Biochemist: Which surface does this minibinder cover on the target, the oxidized purine nucleoside triphosphate hydrolase from Sulfolobus?

Structural biologist: A stretch of strands and loops, where hydrophobic side chains lie among charged ones. All structures and binding outcomes here are computed, and none has been measured.

Biochemist: The target sequence is: MYTCITLVLNKDKILMIYKKRGLGRGLFSFPGGKVEHGENGKECAIRELKEETMLIAKEVECAGKILFKVDGEDAETMEVYIVRKFEGIPMETDEAIPIWVNIDEIPYDKMWEDDKHWVPLVIEGRKIECEFYFSNNWEKFDGGSCIFK

The starting binder is our working design: SPARSYSDPDSQLLLRLLRELGDYIDRVDAASTGGPAARRAERDRIQDEALPVIYARVEAFREERRRRGEPPN

Binder Arg19, in helix 1, rests on target Pro107 and forms a salt bridge with Asp109. What happens to predicted binding with R19M?

Structural biologist: It's roughly unchanged. Methionine lies against target Pro107 and Lys110, so the bridge seems dispensable, though contacts elsewhere shift too. We keep arginine.

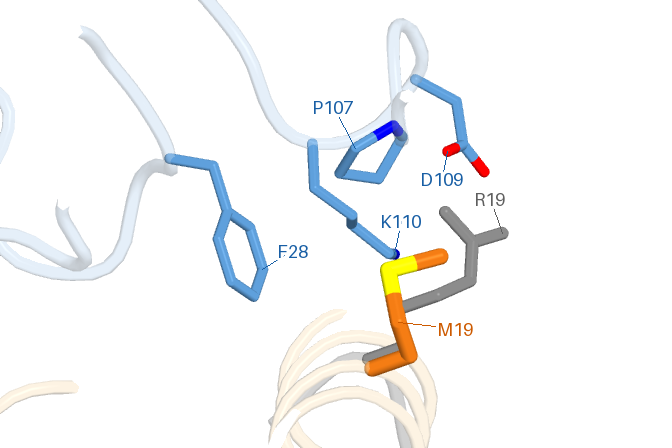
R19M near target Phe28, Pro107, Asp109 and Lys110, with the old side chain gray, the new one orange and target residues blue. Throughout, dashed lines are the polar contacts of just the one model drawn; the text goes by what most predictions agree on, which may be fewer bonds.

Biochemist: Binder Leu18 sits against target Tyr18 and Phe28, while Gln47 in helix 2 hydrogen-bonds to that tyrosine. Does L18M+Q47S make a better binder in the model?

Structural biologist: No, a far worse one, with no reliable placement on the target. Methionine may fit the aromatic rings poorly, or serine may be too short for the hydrogen bond; we can't separate the two.

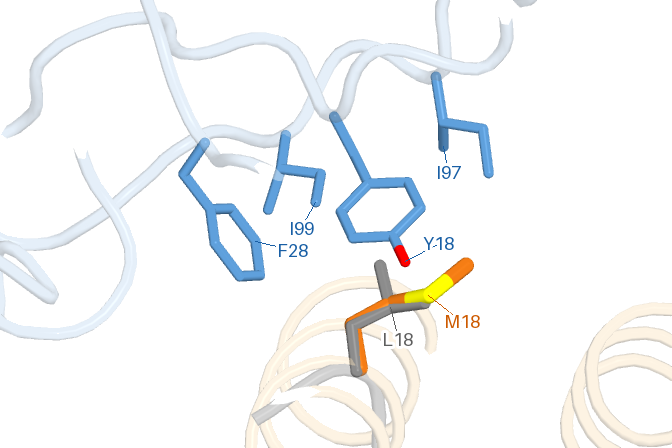
L18M, laid onto the earlier pose, beside target Tyr18 and Phe28.

Biochemist: Binder Leu15, in helix 1, nestles among target Phe28, Val101 and Pro107. Is L15F predicted to bind less or more avidly than the working design?

Structural biologist: About equally. Phenylalanine keeps those partners and adds target Ile99. The patch apparently accepts a larger hydrophobic group without rewarding it, so leucine stays.

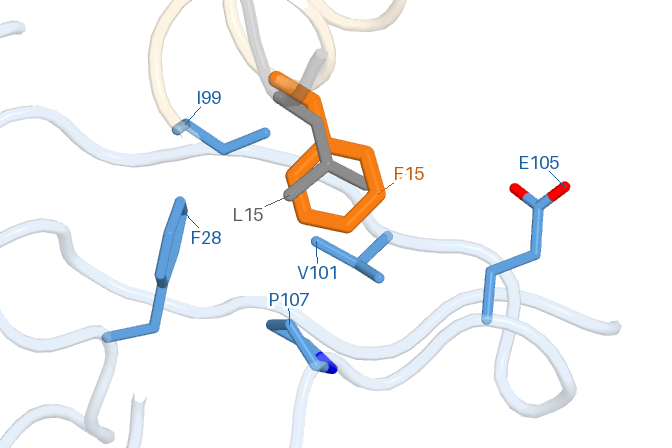
L15F among target Phe28, Ile99, Val101 and Pro107.

Biochemist: Next door, binder Leu14 only grazes target Ile97 and Ile99. Should we expect the target to be bound less tightly after L14I?

Structural biologist: No, about as tightly. Isoleucine settles against target Ile99 while binder Leu15 loses target Pro107, perhaps an even trade. We don't adopt it.

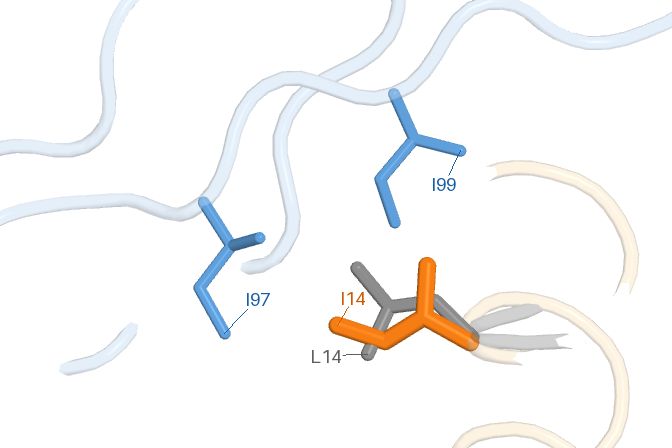
L14I beside target Ile97 and Ile99.

Biochemist: What happens to modelled binding with L15Y+R19N, replacing the binder's leucine on the Phe28 patch and its arginine paired with target Asp109?

Structural biologist: It gets weaker. Tyrosine covers the patch and hydrogen-bonds to the backbone of target Glu105; asparagine touches Phe28 and hydrogen-bonds to Lys110. But the Asp109 bridge goes, as does binder Asp26's bridge to target Lys110. The new bonds may not repay the cost of shedding water, though neither change can be blamed alone.

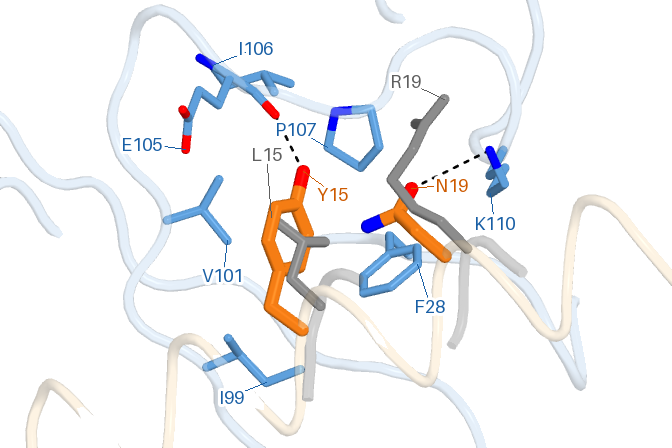
L15Y+R19N near target Phe28, Glu105, Pro107 and Lys110.

Biochemist: Does L15E, at that same contact with target Phe28, Val101 and Pro107, improve predicted binding?

Structural biologist: No, it's far worse, and no trustworthy complex emerges. Burying a carboxylate among nonpolar groups is probably too costly.

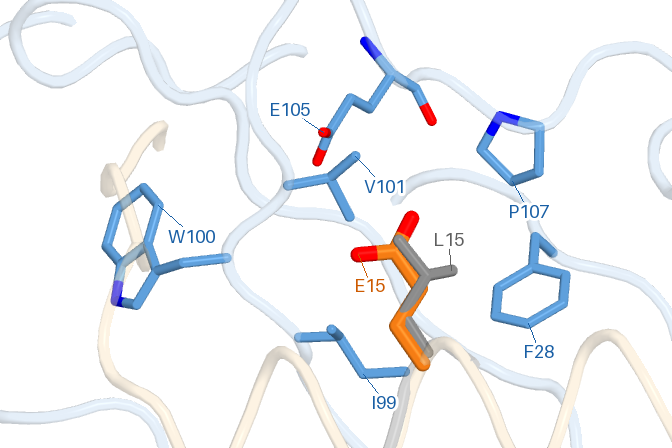
L15E, laid onto the earlier pose, among target Phe28, Val101 and Pro107.

Biochemist: Binder Ala3, in the N-terminal loop, brushes target Met91 and Glu92. Tyr55, in helix 2, touches target Ile97 and hydrogen-bonds to Glu92. Is A3R+Y55F expected to bind less or more avidly?

Structural biologist: Much the same. Arginine lies on target Met91, and phenylalanine keeps Ile97 but loses Glu92. The hydroxyl looks nonessential, unless the arginine compensates. Neither change is kept.

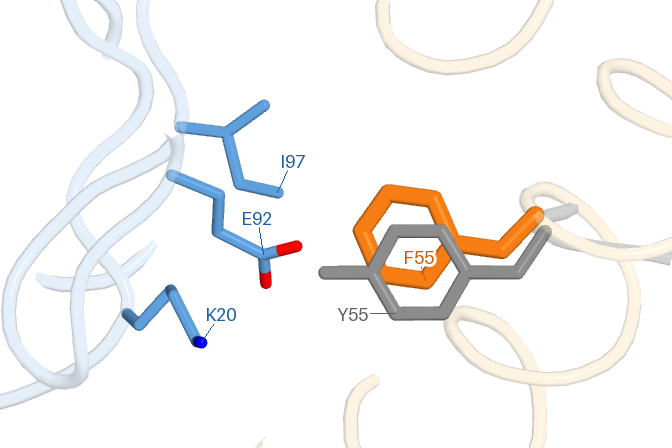
Y55F near target Lys20, Glu92 and Ile97.

Biochemist: Binder Asp8, in helix 1, pairs with target Lys13, and Gln47 bonds to target Tyr18. Does the model have the target bound less tightly after D8E+Q47E?

Structural biologist: No, about equally tightly. Glu8 preserves the salt bridge, while Glu47 makes only glancing contact, suggesting that its hydrogen bond is expendable. The working design stands.

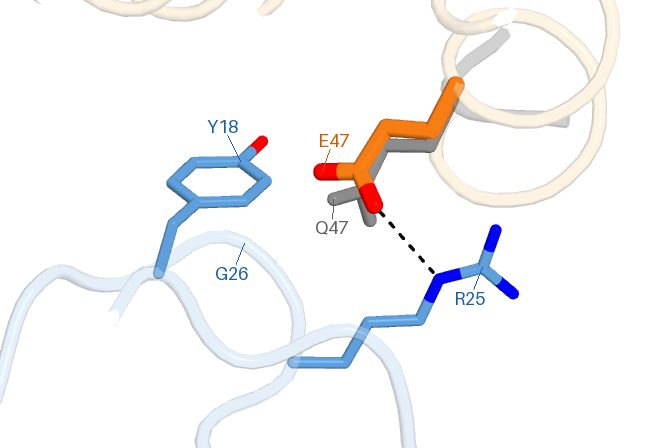
Q47E near target Tyr18, Arg25 and Gly26.

Biochemist: Binder Ser11, in helix 1, lightly touches target Ile99 and Trp100. What does S11V do to predicted binding?

Structural biologist: It weakens it greatly, leaving the binder's position uncertain. Such light contacts don't explain that, but space may be too tight for a branched side chain, and valine also suits helices poorly.

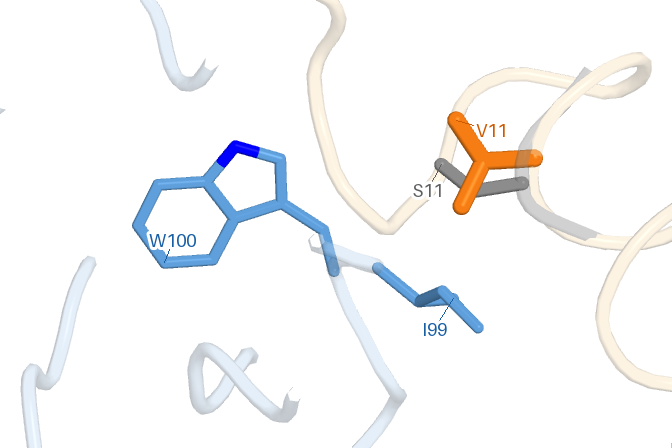
S11V, laid onto the earlier pose, beside target Ile99 and Trp100.

Biochemist: Binder Tyr6, in the N-terminal loop, hydrogen-bonds to target Glu92 and leans on Ile97. Asp23, in helix 1, pairs with target Lys110, close to Asp109. Does Y6M+D23E give a better predicted binder?

Structural biologist: No, a much worse one. Met6 merely skims target Lys13, and Glu23 hardly reaches Lys110. Binder Arg4 also loses its backbone hydrogen bond to target Glu92. The loop may have come loose, but either change could be responsible.

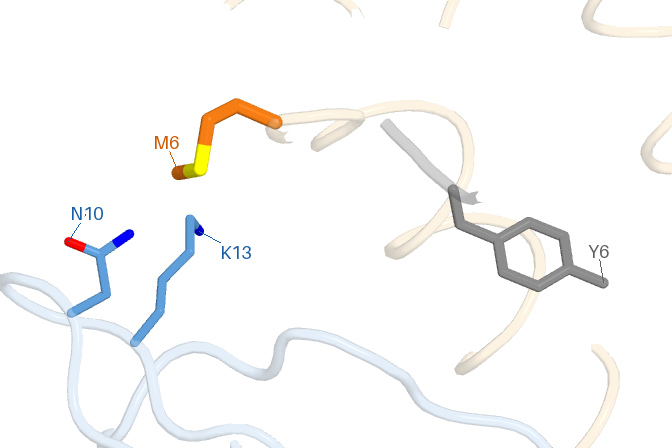
Y6M near target Asn10 and Lys13, with the old binder laid onto the new pose.

Biochemist: Back to binder Asp8 and its bridge to target Lys13. Is D8N computed to bind less or more avidly?

Structural biologist: Less avidly. Asparagine still touches the lysine but cannot form a salt bridge. Since glutamate was tolerated in the earlier pair, charge likely matters more than length.

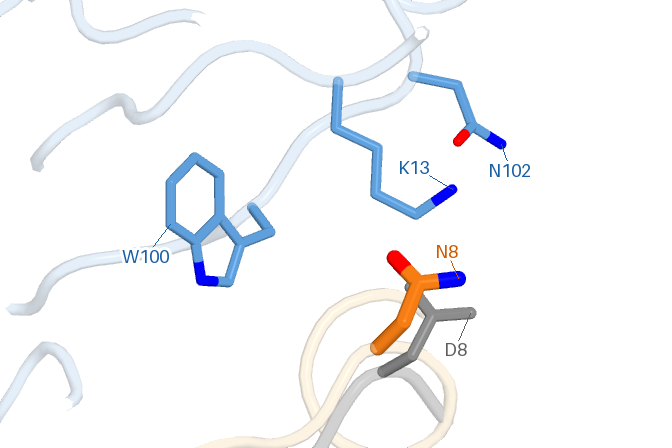
D8N near target Lys13, Trp100 and Asn102.

Biochemist: Binder Tyr55 touches target Ile97 and bonds to Glu92. Will the target be bound less tightly after Y55R, by the predictions?

Structural biologist: No, more tightly. Arginine gives up the Ile97 contact but forms a salt bridge with target Glu92. That pairing presumably outweighs repulsion from the nearby target Lys20, and offers something neither tyrosine nor phenylalanine can. Y55R joins the working design.

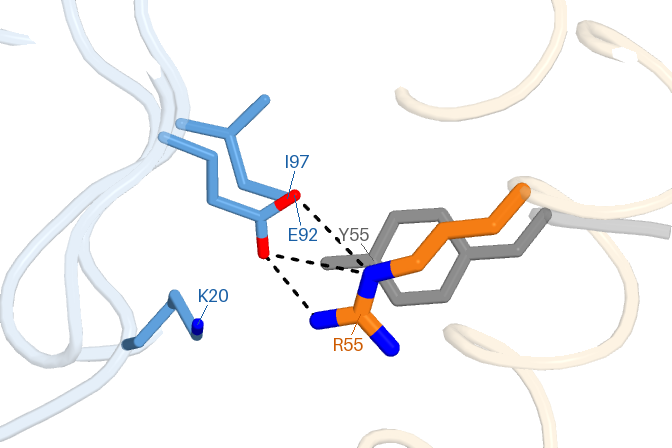
Y55R near target Lys20, Glu92 and Ile97.

Biochemist: Binder Asp10, in helix 1, has no lasting target contact, while Asp44, in helix 2, forms a salt bridge with target Arg25. What happens to predicted binding if we add D10E+D44F?

Structural biologist: It improves. Phe44 lies against target Arg25 and hydrogen-bonds to it through its backbone; an aromatic ring can pair well with arginine's flat, charged end. Glu10 still has no regular partner, so Phe44 is the likelier contributor, but no design isolates it. Both enter the working design.

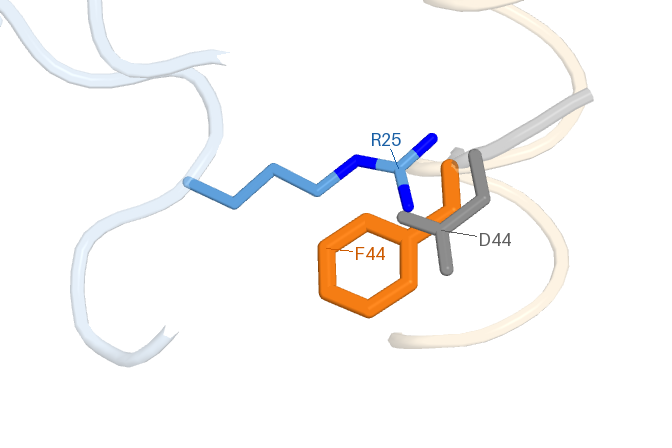
D44F beside target Arg25.

Biochemist: Binder Ile25, in helix 1, makes no consistent contact with the target. Does I25M make a better binder in the model?

Structural biologist: No, it's much the same. Methionine just reaches target Tyr18, probably too lightly to matter. Isoleucine stays.

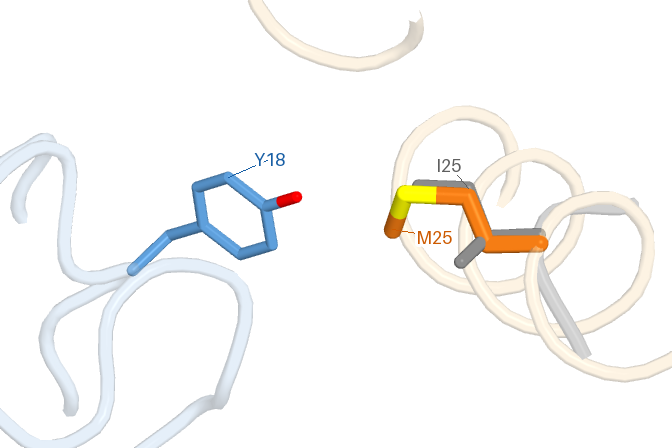
I25M near target Tyr18.

Biochemist: Binder Ala37, in helix 2, is also off the interface. Is A37G predicted to bind less or more avidly?

Structural biologist: About equally. Glycine finds no partner either, and any loosening of the helix doesn't show in the outcome. We retain alanine.

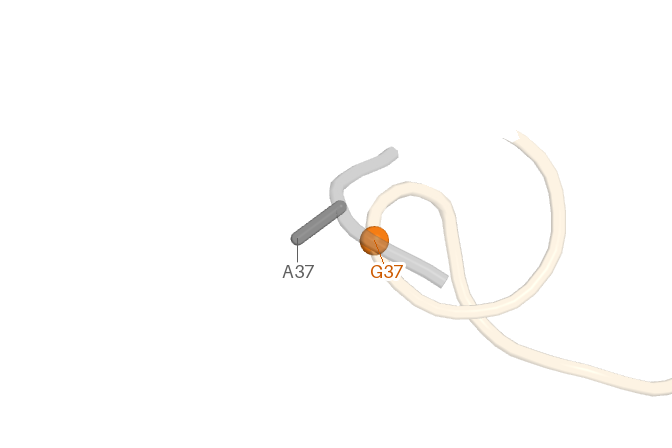
A37G, with no target residue close enough to draw.

Biochemist: Binder Leu21, in helix 1, grazes target Tyr18; Leu51, in helix 2, grazes target Tyr18, Lys20 and Ile97. Is the target expected to be bound less tightly after L21Q+L51R?

Structural biologist: Yes, far less tightly. Gln21 gains a hydrogen bond to target Tyr18, but Arg51 lands near the positive target Arg25. Repulsion could be the cause, as could losing leucines that may hold the helices together. Their shares are unknown.

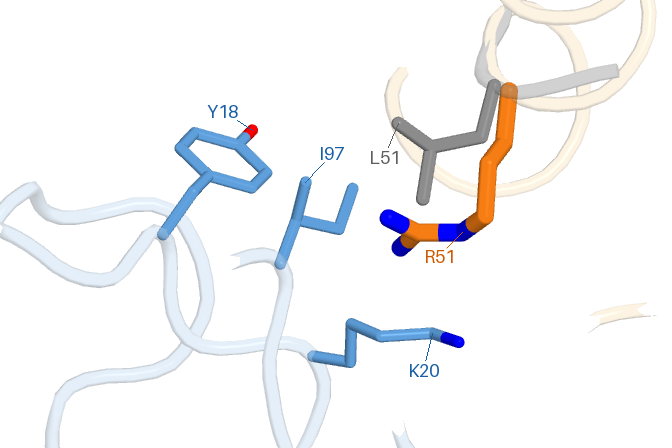
L51R near target Tyr18, Lys20 and Ile97.

Biochemist: Binder Gly34, in the loop between the helices, has no regular target contact. What happens to computed binding with G34D?

Structural biologist: Very little. Aspartate also stays clear of the target, so its charge probably faces solvent. We leave glycine in place.

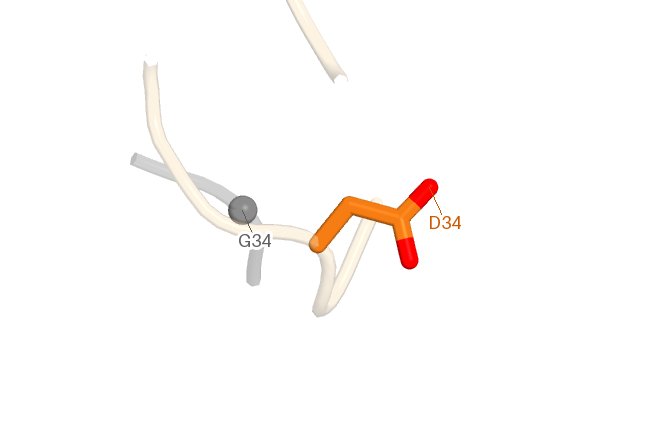
G34D, with no target residue near enough to show.

Biochemist: Binder Leu18 lies against target Tyr18 and Phe28. Does L18S make a better predicted binder?

Structural biologist: No, a far worse one, without a dependable docked structure. Small, polar serine would leave those rings uncovered. Together with the earlier methionine pair, this suggests that leucine's size and shape matter.

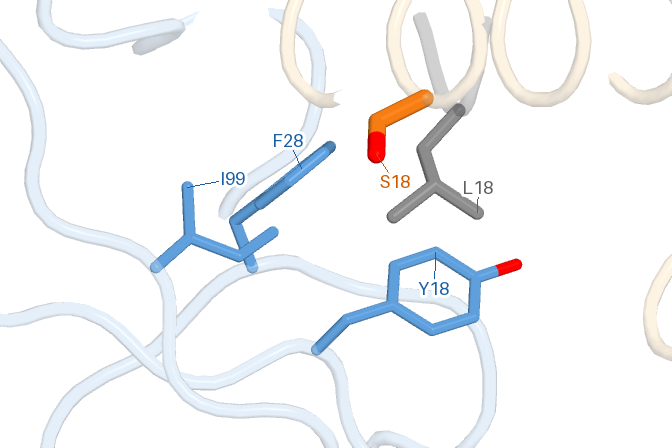
L18S, laid onto the earlier pose, near target Tyr18, Phe28 and Ile99.

Biochemist: Which design is best overall?

Structural biologist: The one carrying D10E+D44F+Y55R. It is predicted to bind far better than the start, with a confidently modelled interface.

Its sequence is: SPARSYSDPESQLLLRLLRELGDYIDRVDAASTGGPAARRAERFRIQDEALPVIRARVEAFREERRRRGEPPN

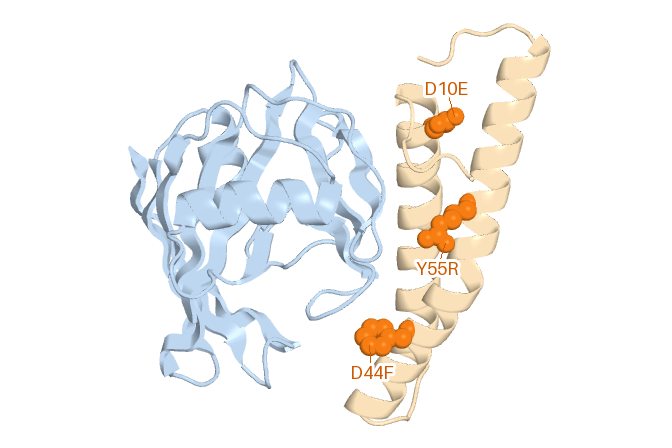
The final complex, with the target pale blue, the binder pale orange and side chains that differ from the start as orange spheres.

Biochemist: So what does this target want from a binder?

Structural biologist: The predictions favor a hydrophobic center: binder Leu18 on target Tyr18 and Phe28, and leucine or phenylalanine at 15 on target Phe28, Val101 and Pro107. Around it, they favor an acid at binder position 8 for target Lys13, arginine at 55 for target Glu92 and, with less certainty, phenylalanine at 44 for target Arg25.

In the best model, binder Arg4 and Tyr6 also hold target Glu92, Asp23 and Asp26 pair with target Lys110, and Asp48 pairs with target Arg25, though none was changed alone. Binder positions 14, 19, 25, 34 and 37 each tolerate a substitution.

The predictions argue against a charge at binder position 15, a small polar residue at 18, valine for Ser11, a neutral amide at 8, and replacing Leu21 and Leu51 together with polar side chains.